# Changing an antibody Fv against a Eubacteriales helix-turn-helix protein

The target is a helix-turn-helix domain-containing protein from Eubacteriales, possibly one domain of it: MQPYSDVLSVAEASRFTGYHHNTLTNWCHNGYIRYFEISGGYMIPKSCLLNFLLSPHILDNYRPSKKLVDLAKEFSRQGKSTKKPTAK

The starting Fv, numbered sequentially along each chain: VH: EVQLVESGAEVKKPGSSVKVSCMASGGTFSNFTFSWVRQAPGQGLEWMGGIIPKYGKTNYAQKFQGRVTITADASTSTVYMELSSLRSEDTAVYYCARDPNENLFVNIALPMGVWGQGTTVTVSS VL: QSALTQPASLSGSPGQSITISCSGSSSDGFFGPYVSWYQQHPGKAPKLIIYDVSNRPSGVSDRLSGSKSGTTASLTISGLQAEDEADYYCSSVAGGNTLVFGGGTKLTVL

The two are predicted to dock like this:
Amino acid sequence: MQPYSDVLSVAEASRFTGYHHNTLTNWCHNGYIRYFEISGGYMIPKSCLLNFLLSPHILDNYRPSKKLVDLAKEFSRQGKSTKKPTAK
Amino acid sequence: EVQLVESGAEVKKPGSSVKVSCMASGGTFSNFTFSWVRQAPGQGLEWMGGIIPKYGKTNYAQKFQGRVTITADASTSTVYMELSSLRSEDTAVYYCARDPNENLFVNIALPMGVWGQGTTVTVSS
Amino acid sequence: QSALTQPASLSGSPGQSITISCSGSSSDGFFGPYVSWYQQHPGKAPKLIIYDVSNRPSGVSDRLSGSKSGTTASLTISGLQAEDEADYYCSSVAGGNTLVFGGGTKLTVL
């Protein structure tokens, strides 16, 4: 089973979350969101983004919208990838 | 079977440098992130820095910035850590470590699932 | 000097459960989802026992579990056995794409 089915550019992640792209890029650069680069641009697995946004610290201090939190919780329920990442 | 094998123990004088090697076997070398972690006698673990060989990307803990250099040689599947301007407080066991699974992330701050046996570096006159 | 605070030592009796805490700095504002735990027996290299808060690597006993609430992560060891006597370290992302370890907890099984 593939652990990541959706991948967002920083611009897509910004539209999706409502956070400025600089905020998202800064979180990635600091290591708080796992990401990869393609052609010099950042690509963020949706699961990594949503998991970070659901952390209690972010919920308390950055207060994502109720719509975003509900979506993240629903995605977490649907996005049950199998347990651990698989080595290839 | 995945293994990380480090070079042998070193005894160094203050002011000198040491370069420890870590040879990886098993799996694709370039699809991993490698870290160096040290442990002084009776002390805890201290992350020094890491490298993603595929991208040549390194990052270092602020405490070691300017004294540590981490490099990789894909042709020999070996990662190196060089620590310069040694002092007695650099006496420690130096571990190399690798993340547990292949991935394409550009993050260096990843879990360390495979560990070398450790290299003892003693700095004394 | 660590941004992650662990108790220096804990003890428990065989068969009991024990929980080791790891508290992140609240002033930095980020204690992300990437908390890992390492077990180290004397004279041995550390061993990864929990990653990403609660995931167990293959071969790690299900007696060991991880969780996080607020800025505190927890490692719980149920059914304590003599082999659980070891040093335990938490680790987290420290910003700037770096890692930090907690100070370590010596667990004694009495």

All structures and binding effects here come from prediction, not measurement.

## Round 1: VL G29→E/Y34→M/D52→M

Following these changes, the Fv is predicted to bind far less tightly than the parent sequence, which stays. In the parent, VL G29 hydrogen-bonds to target H57, VL Y34 packs against target Y32 and R34, and VL D52 forms a salt bridge with R34. The variant has no reliable pose, perhaps because methionine supplies neither tyrosine's hydroxyl nor aspartate's charge.

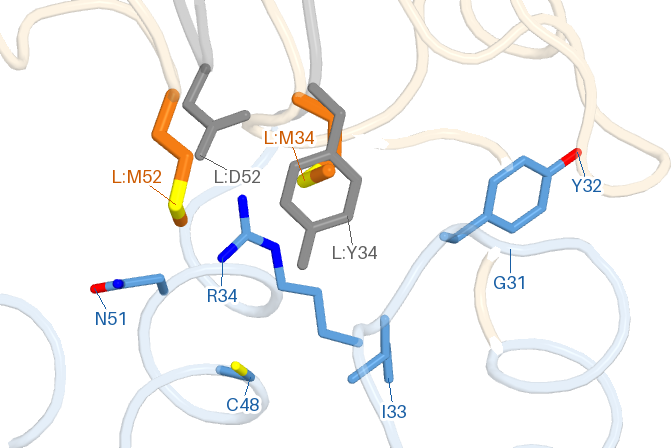
VL Y34→M/D52→M near target Y32, I33 and R34, with old side chains gray, new ones orange and target residues blue. These views use one predicted model apiece and draw its polar contacts as dashes; the description keeps to bonds found in a majority of the models.

## Round 2: VH F105→A/P111→E, VL D52→Y

After these changes, the modelled hold is far looser, so the parent stays. Alanine removes the VH F105 ring from target R34, Y35 and F36, tyrosine removes the charge facing R34, and VH P111 only grazed that arginine. With no dependable pose, the losses cannot be separated.

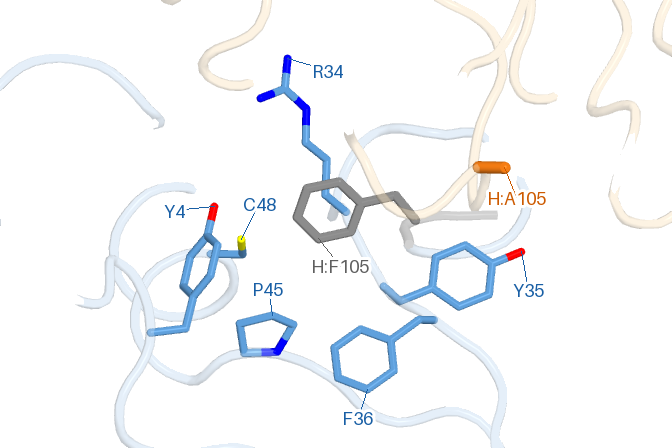
VH F105→A, laid onto the parent's pose, near target R34, Y35 and F36.

## Round 3: VH L104→R/L110→M

This pair makes the Fv stickier in the prediction and becomes the parent sequence. VH L104 only brushed target F36, while the longer arginine reaches target A87. VH M110 packs against target R34 as leucine did, and its flexibility may improve the fit.

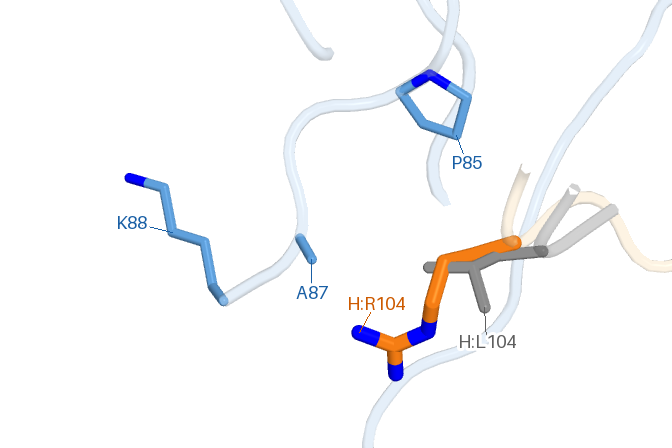
VH L104→R near target P85, A87 and K88.

## Round 4: VH N101→Y, VL Y34→P/A94→S

Computed against the parent, this set is strongly negative for binding and is dropped. VH Y101 trades target K84 for Y4 and R34, but VL P34 loses tyrosine's packing on target Y32 and its hydrogen bond to the R34 backbone. VL S94 makes no lasting contact. The pose shifts, and the new contacts apparently cannot compensate.

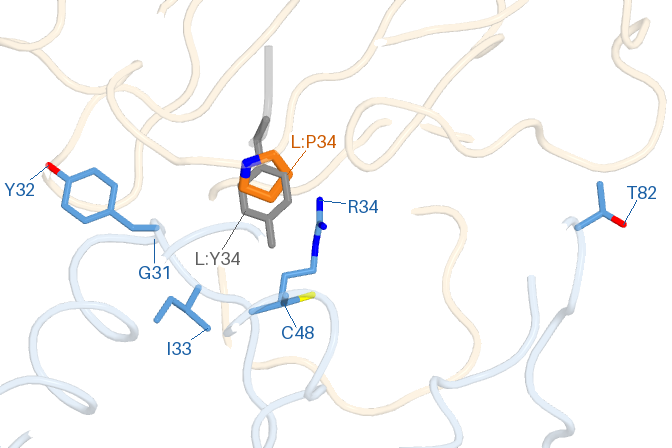
VL Y34→P near target Y32, I33 and R34.

## Round 5: VH T33→V/R104→L, VL G95→K

Following these changes, predicted binding is about as tight as before, and the parent stays. VH position 33 remains off the target, VL position 95 still skims target N30 and Y32, and the restored VH L104 touches target P85 instead of A87. Arginine therefore looks dispensable here, though the other changes could mask its loss.

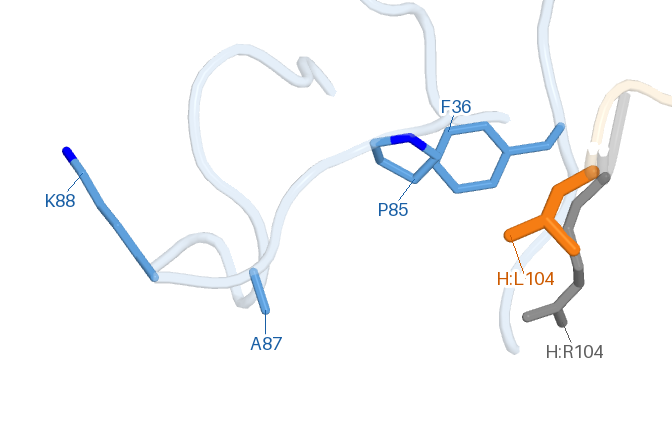
VH R104→L near target F36, P85 and A87.

## Round 6: VL N55→Q/N97→G

After this pair, the Fv is expected to hold more loosely, so it is set aside. VL Q55 loses a faint touch on target K80. VL G97 keeps the backbone hydrogen bond to target N30, but glycine may loosen the loop. Elsewhere, VH V106 and VL P33 lose target F36 and F52, respectively.

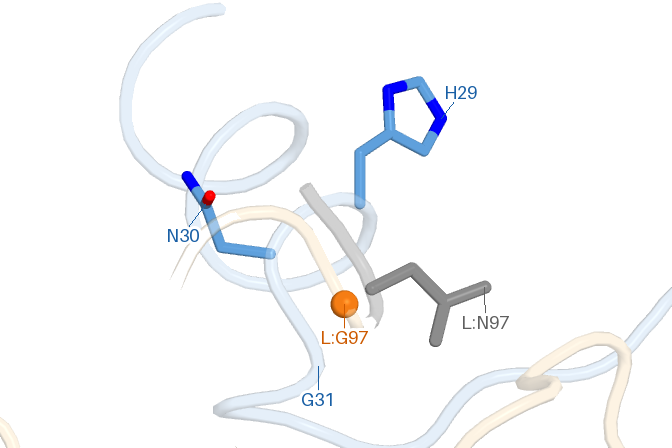
VL N97→G near target H29, N30 and G31.

## Round 7: VH Y55→R/I108→F, VL P33→N

These changes render the Fv stickier in the model and are carried forward. Neither VH position steadily touches the target, before or after, and VL N33 keeps target N51 while losing F52. Any benefit seems indirect: VH K57 gains a salt bridge with target E37, VL F31 reaches target I58, and VL Y34 moves from target Y32 to I33.

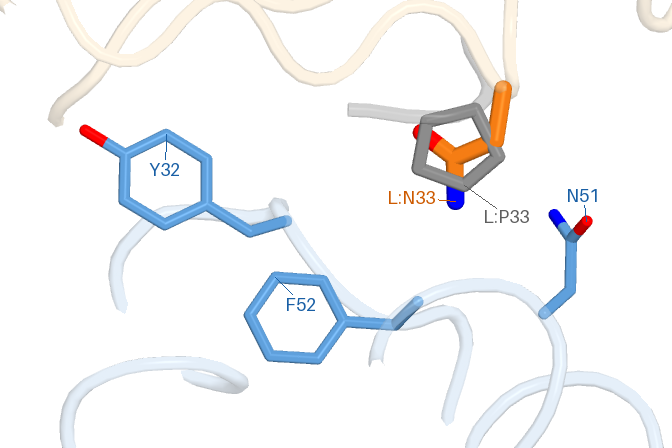
VL P33→N near target Y32, N51 and F52.

## Round 8: VH T58→I, VL N55→W/G95→K

The computed outcome is positive for binding, and this becomes the parent sequence. VL N55 had no steady contact, whereas tryptophan lies against target K83, K84 and P85. Its broad ring suits proline and the hydrocarbon stems of lysines, making it the likeliest contributor, since VH I58 stays off the target and VL K95 remains marginal. VL S26 and N33 also gain hydrogen bonds to target H57 and the Y32 backbone, respectively.

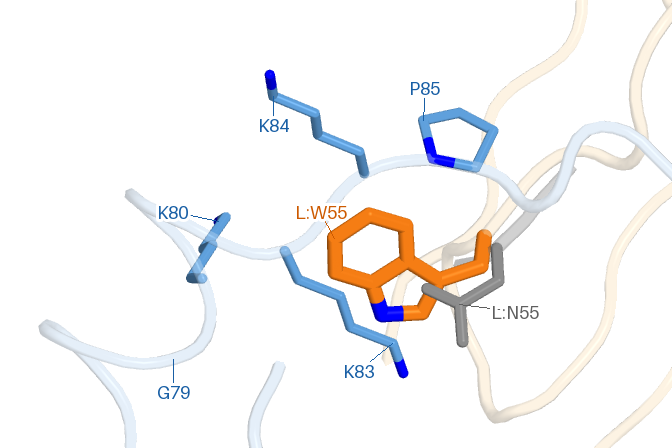
VL N55→W near target K83, K84 and P85.

## Round 9: VH F105→R, VL G29→S

Following this pair, predicted binding is far weaker, and the parent stays. VH R105 keeps target R34 and Y35 and exchanges P45 for F36 and K88, but puts positive charge where a nonpolar ring may fit better. VL S29 loses a light touch on target Y32, and both hydrogen bonds from round 8 disappear.

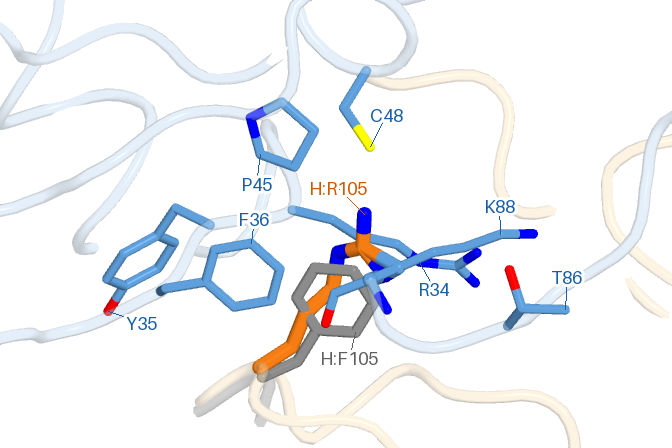
VH F105→R near target R34, Y35, P45 and K88.

## Round 10: VH A109→S, VL Y34→H/W55→Y

After these changes, the modelled grip is much looser, and they are discarded. VH S109 gains a backbone hydrogen bond to target R34, but the pose shifts. The shorter VL H34 bonds to the backbone of target Y32 instead of R34, and VL Y55 only grazes the target, losing tryptophan's packing. An aromatic ring alone seems insufficient.

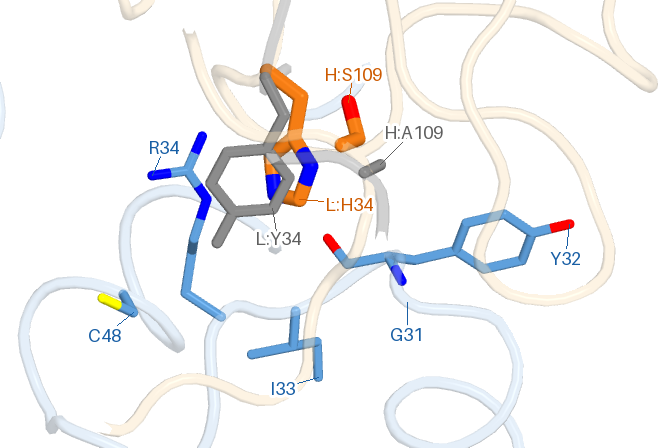
VL Y34→H and VH A109→S near target Y32, I33 and R34.

## Round 11: VL S26→Y/N33→Y/K95→M

This set leaves the Fv less sticky in the prediction, so the parent stays. VL Y26 keeps target H57 and adds P56, while VL Y33 swaps its bond to target Y32 for contacts with N51 and S55. VL M95 stays peripheral, and VL W55 loses target P85. These contacts do not clearly explain the decline.

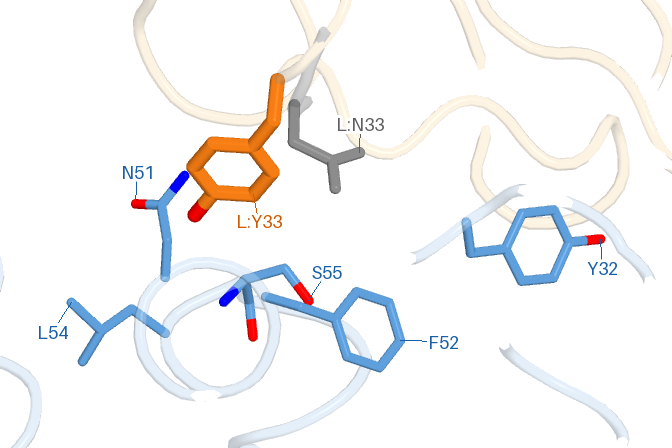
VL N33→Y near target Y32, N51 and S55.

## Round 12: VH N107→K, VL V93→R/N97→E

Computed binding falls far below the parent's, and no trustworthy pose emerges, so the set is dropped. VH N107 hydrogen-bonded to the backbone of target G31, I33 and Y35, a network lysine is unlikely to reproduce. Charges also replace VL V93, which rested on target Y32, and VL N97, which met target N30 and G31.

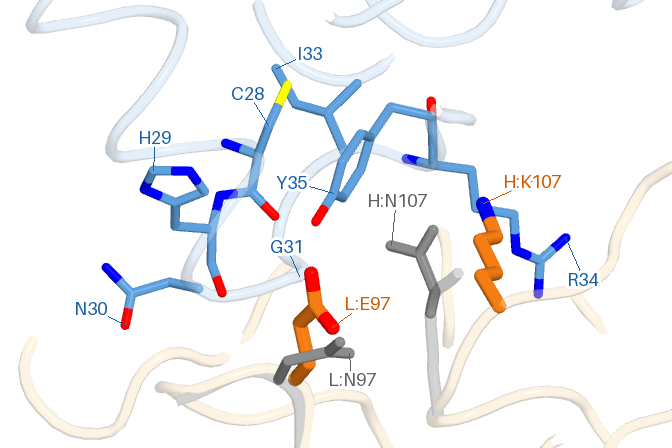
VH N107→K and VL N97→E, laid onto the parent's pose, near target N30, G31, I33 and Y35.

## Round 13: VH R104→M/N107→F, VL Y34→S

Following these changes, the Fv is predicted to bind far less tightly, without a reliable pose, and the parent stays. VH R104 had been resting on target F36. Phenylalanine cannot make the side-chain hydrogen bonds of VH N107, and serine probably cannot reach target I33 and R34 as VL Y34 does.

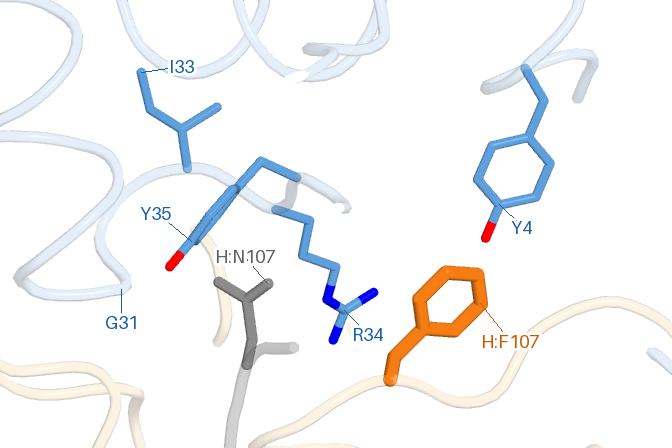
VH N107→F, laid onto the parent's pose, near target G31, I33 and Y35.

## Round 14: VH R104→G, VL D52→E/R56→I

After these changes, the expected hold is far looser, and none is kept. VH G104 gives up most packing on target F36. The longer VL E52 keeps the salt bridge to target R34 but loses K83, suggesting that geometry matters alongside charge. VL position 56 stays marginal, and the round 8 hydrogen bonds vanish.

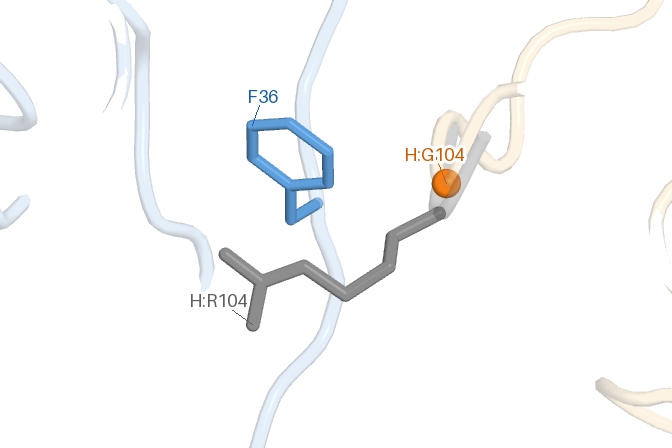
VH R104→G near target F36.

## Round 15: VL Y34→T/Y51→R/P57→S

This trio makes the Fv less sticky in the model, so the parent stays. VL T34 only brushes target R34, losing tyrosine's packing and hydrogen bond. Framework VL Y51 grazed target P85, whereas arginine sits near R34 and probably repels it. VL position 57 remains off the target.

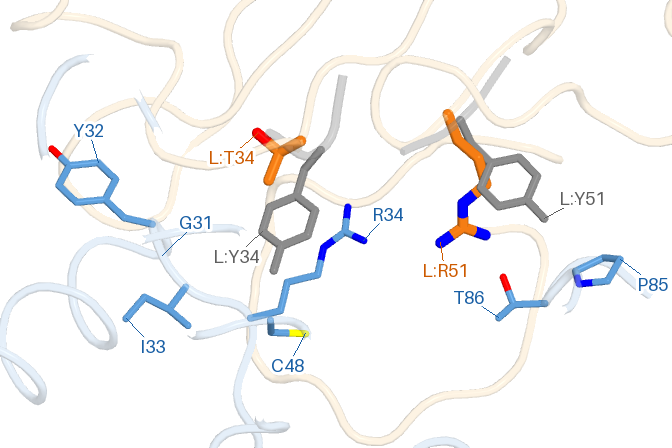
VL Y34→T/Y51→R near target I33, R34 and P85.

## Round 16: VH R104→S, VL F31→R/G32→P

The computed result is strongly negative for binding, with no dependable pose, and the parent stays. VL F31 nestled among target Y32, F52, S55, H57 and I58, a largely nonpolar patch that likely disfavors arginine. Proline may distort the loop at VL G32, which had no steady contact, and serine shortens the VH side chain that met target F36.

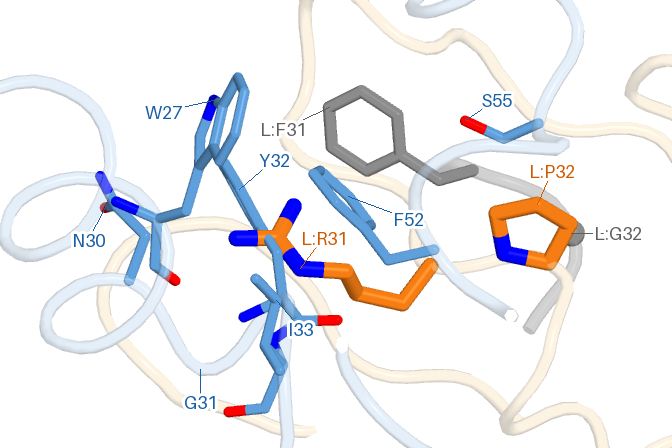
VL F31→R/G32→P, laid onto the parent's pose, near target Y32, F52 and S55.

## The final design and what the target wants

The best design comes from round 8 and is predicted to bind far better than the start, with a confidently modelled interface. It carries VH Y55→R/T58→I/L104→R/I108→F/L110→M and VL P33→N/N55→W/G95→K.

Final sequence: VH: EVQLVESGAEVKKPGSSVKVSCMASGGTFSNFTFSWVRQAPGQGLEWMGGIIPKRGKINYAQKFQGRVTITADASTSTVYMELSSLRSEDTAVYYCARDPNENRFVNFAMPMGVWGQGTTVTVSS VL: QSALTQPASLSGSPGQSITISCSGSSSDGFFGNYVSWYQQHPGKAPKLIIYDVSWRPSGVSDRLSGSKSGTTASLTISGLQAEDEADYYCSSVAKGNTLVFGGGTKLTVL

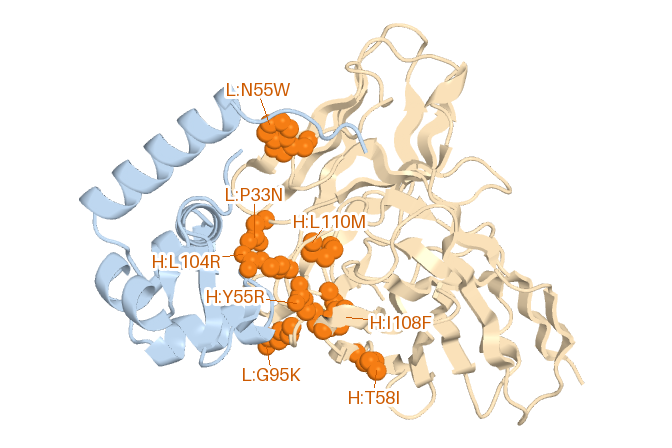
The final complex, with the target pale blue, the binder pale orange and side chains that differ from the start as orange spheres.

Because changes came in groups, each position's importance is an inference. The predictions favor a binder centered on target N30 through Y35. VH N107 and VL Y34 hydrogen-bond to that backbone with their side chains, while VH V106 and VL G96 and N97 use their own backbones. Target R34 is best served by aspartate at VL 52, with VH F105 and M110 packed against it.

Around this core, the models favor phenylalanine at VL 31 for the patch at target F52 and I58, and tryptophan at VL 55 for target K83 through P85. Small polar VL S26 and N33 add hydrogen bonds, and VH K57 pairs with target E37.

The predictions argue against adding positive charge beside target R34, putting charge into the nonpolar contacts, or replacing VL Y34, VL D52, VH F105 or VH N107. Every variant that altered one of those four fared worse, even when it gained contacts elsewhere.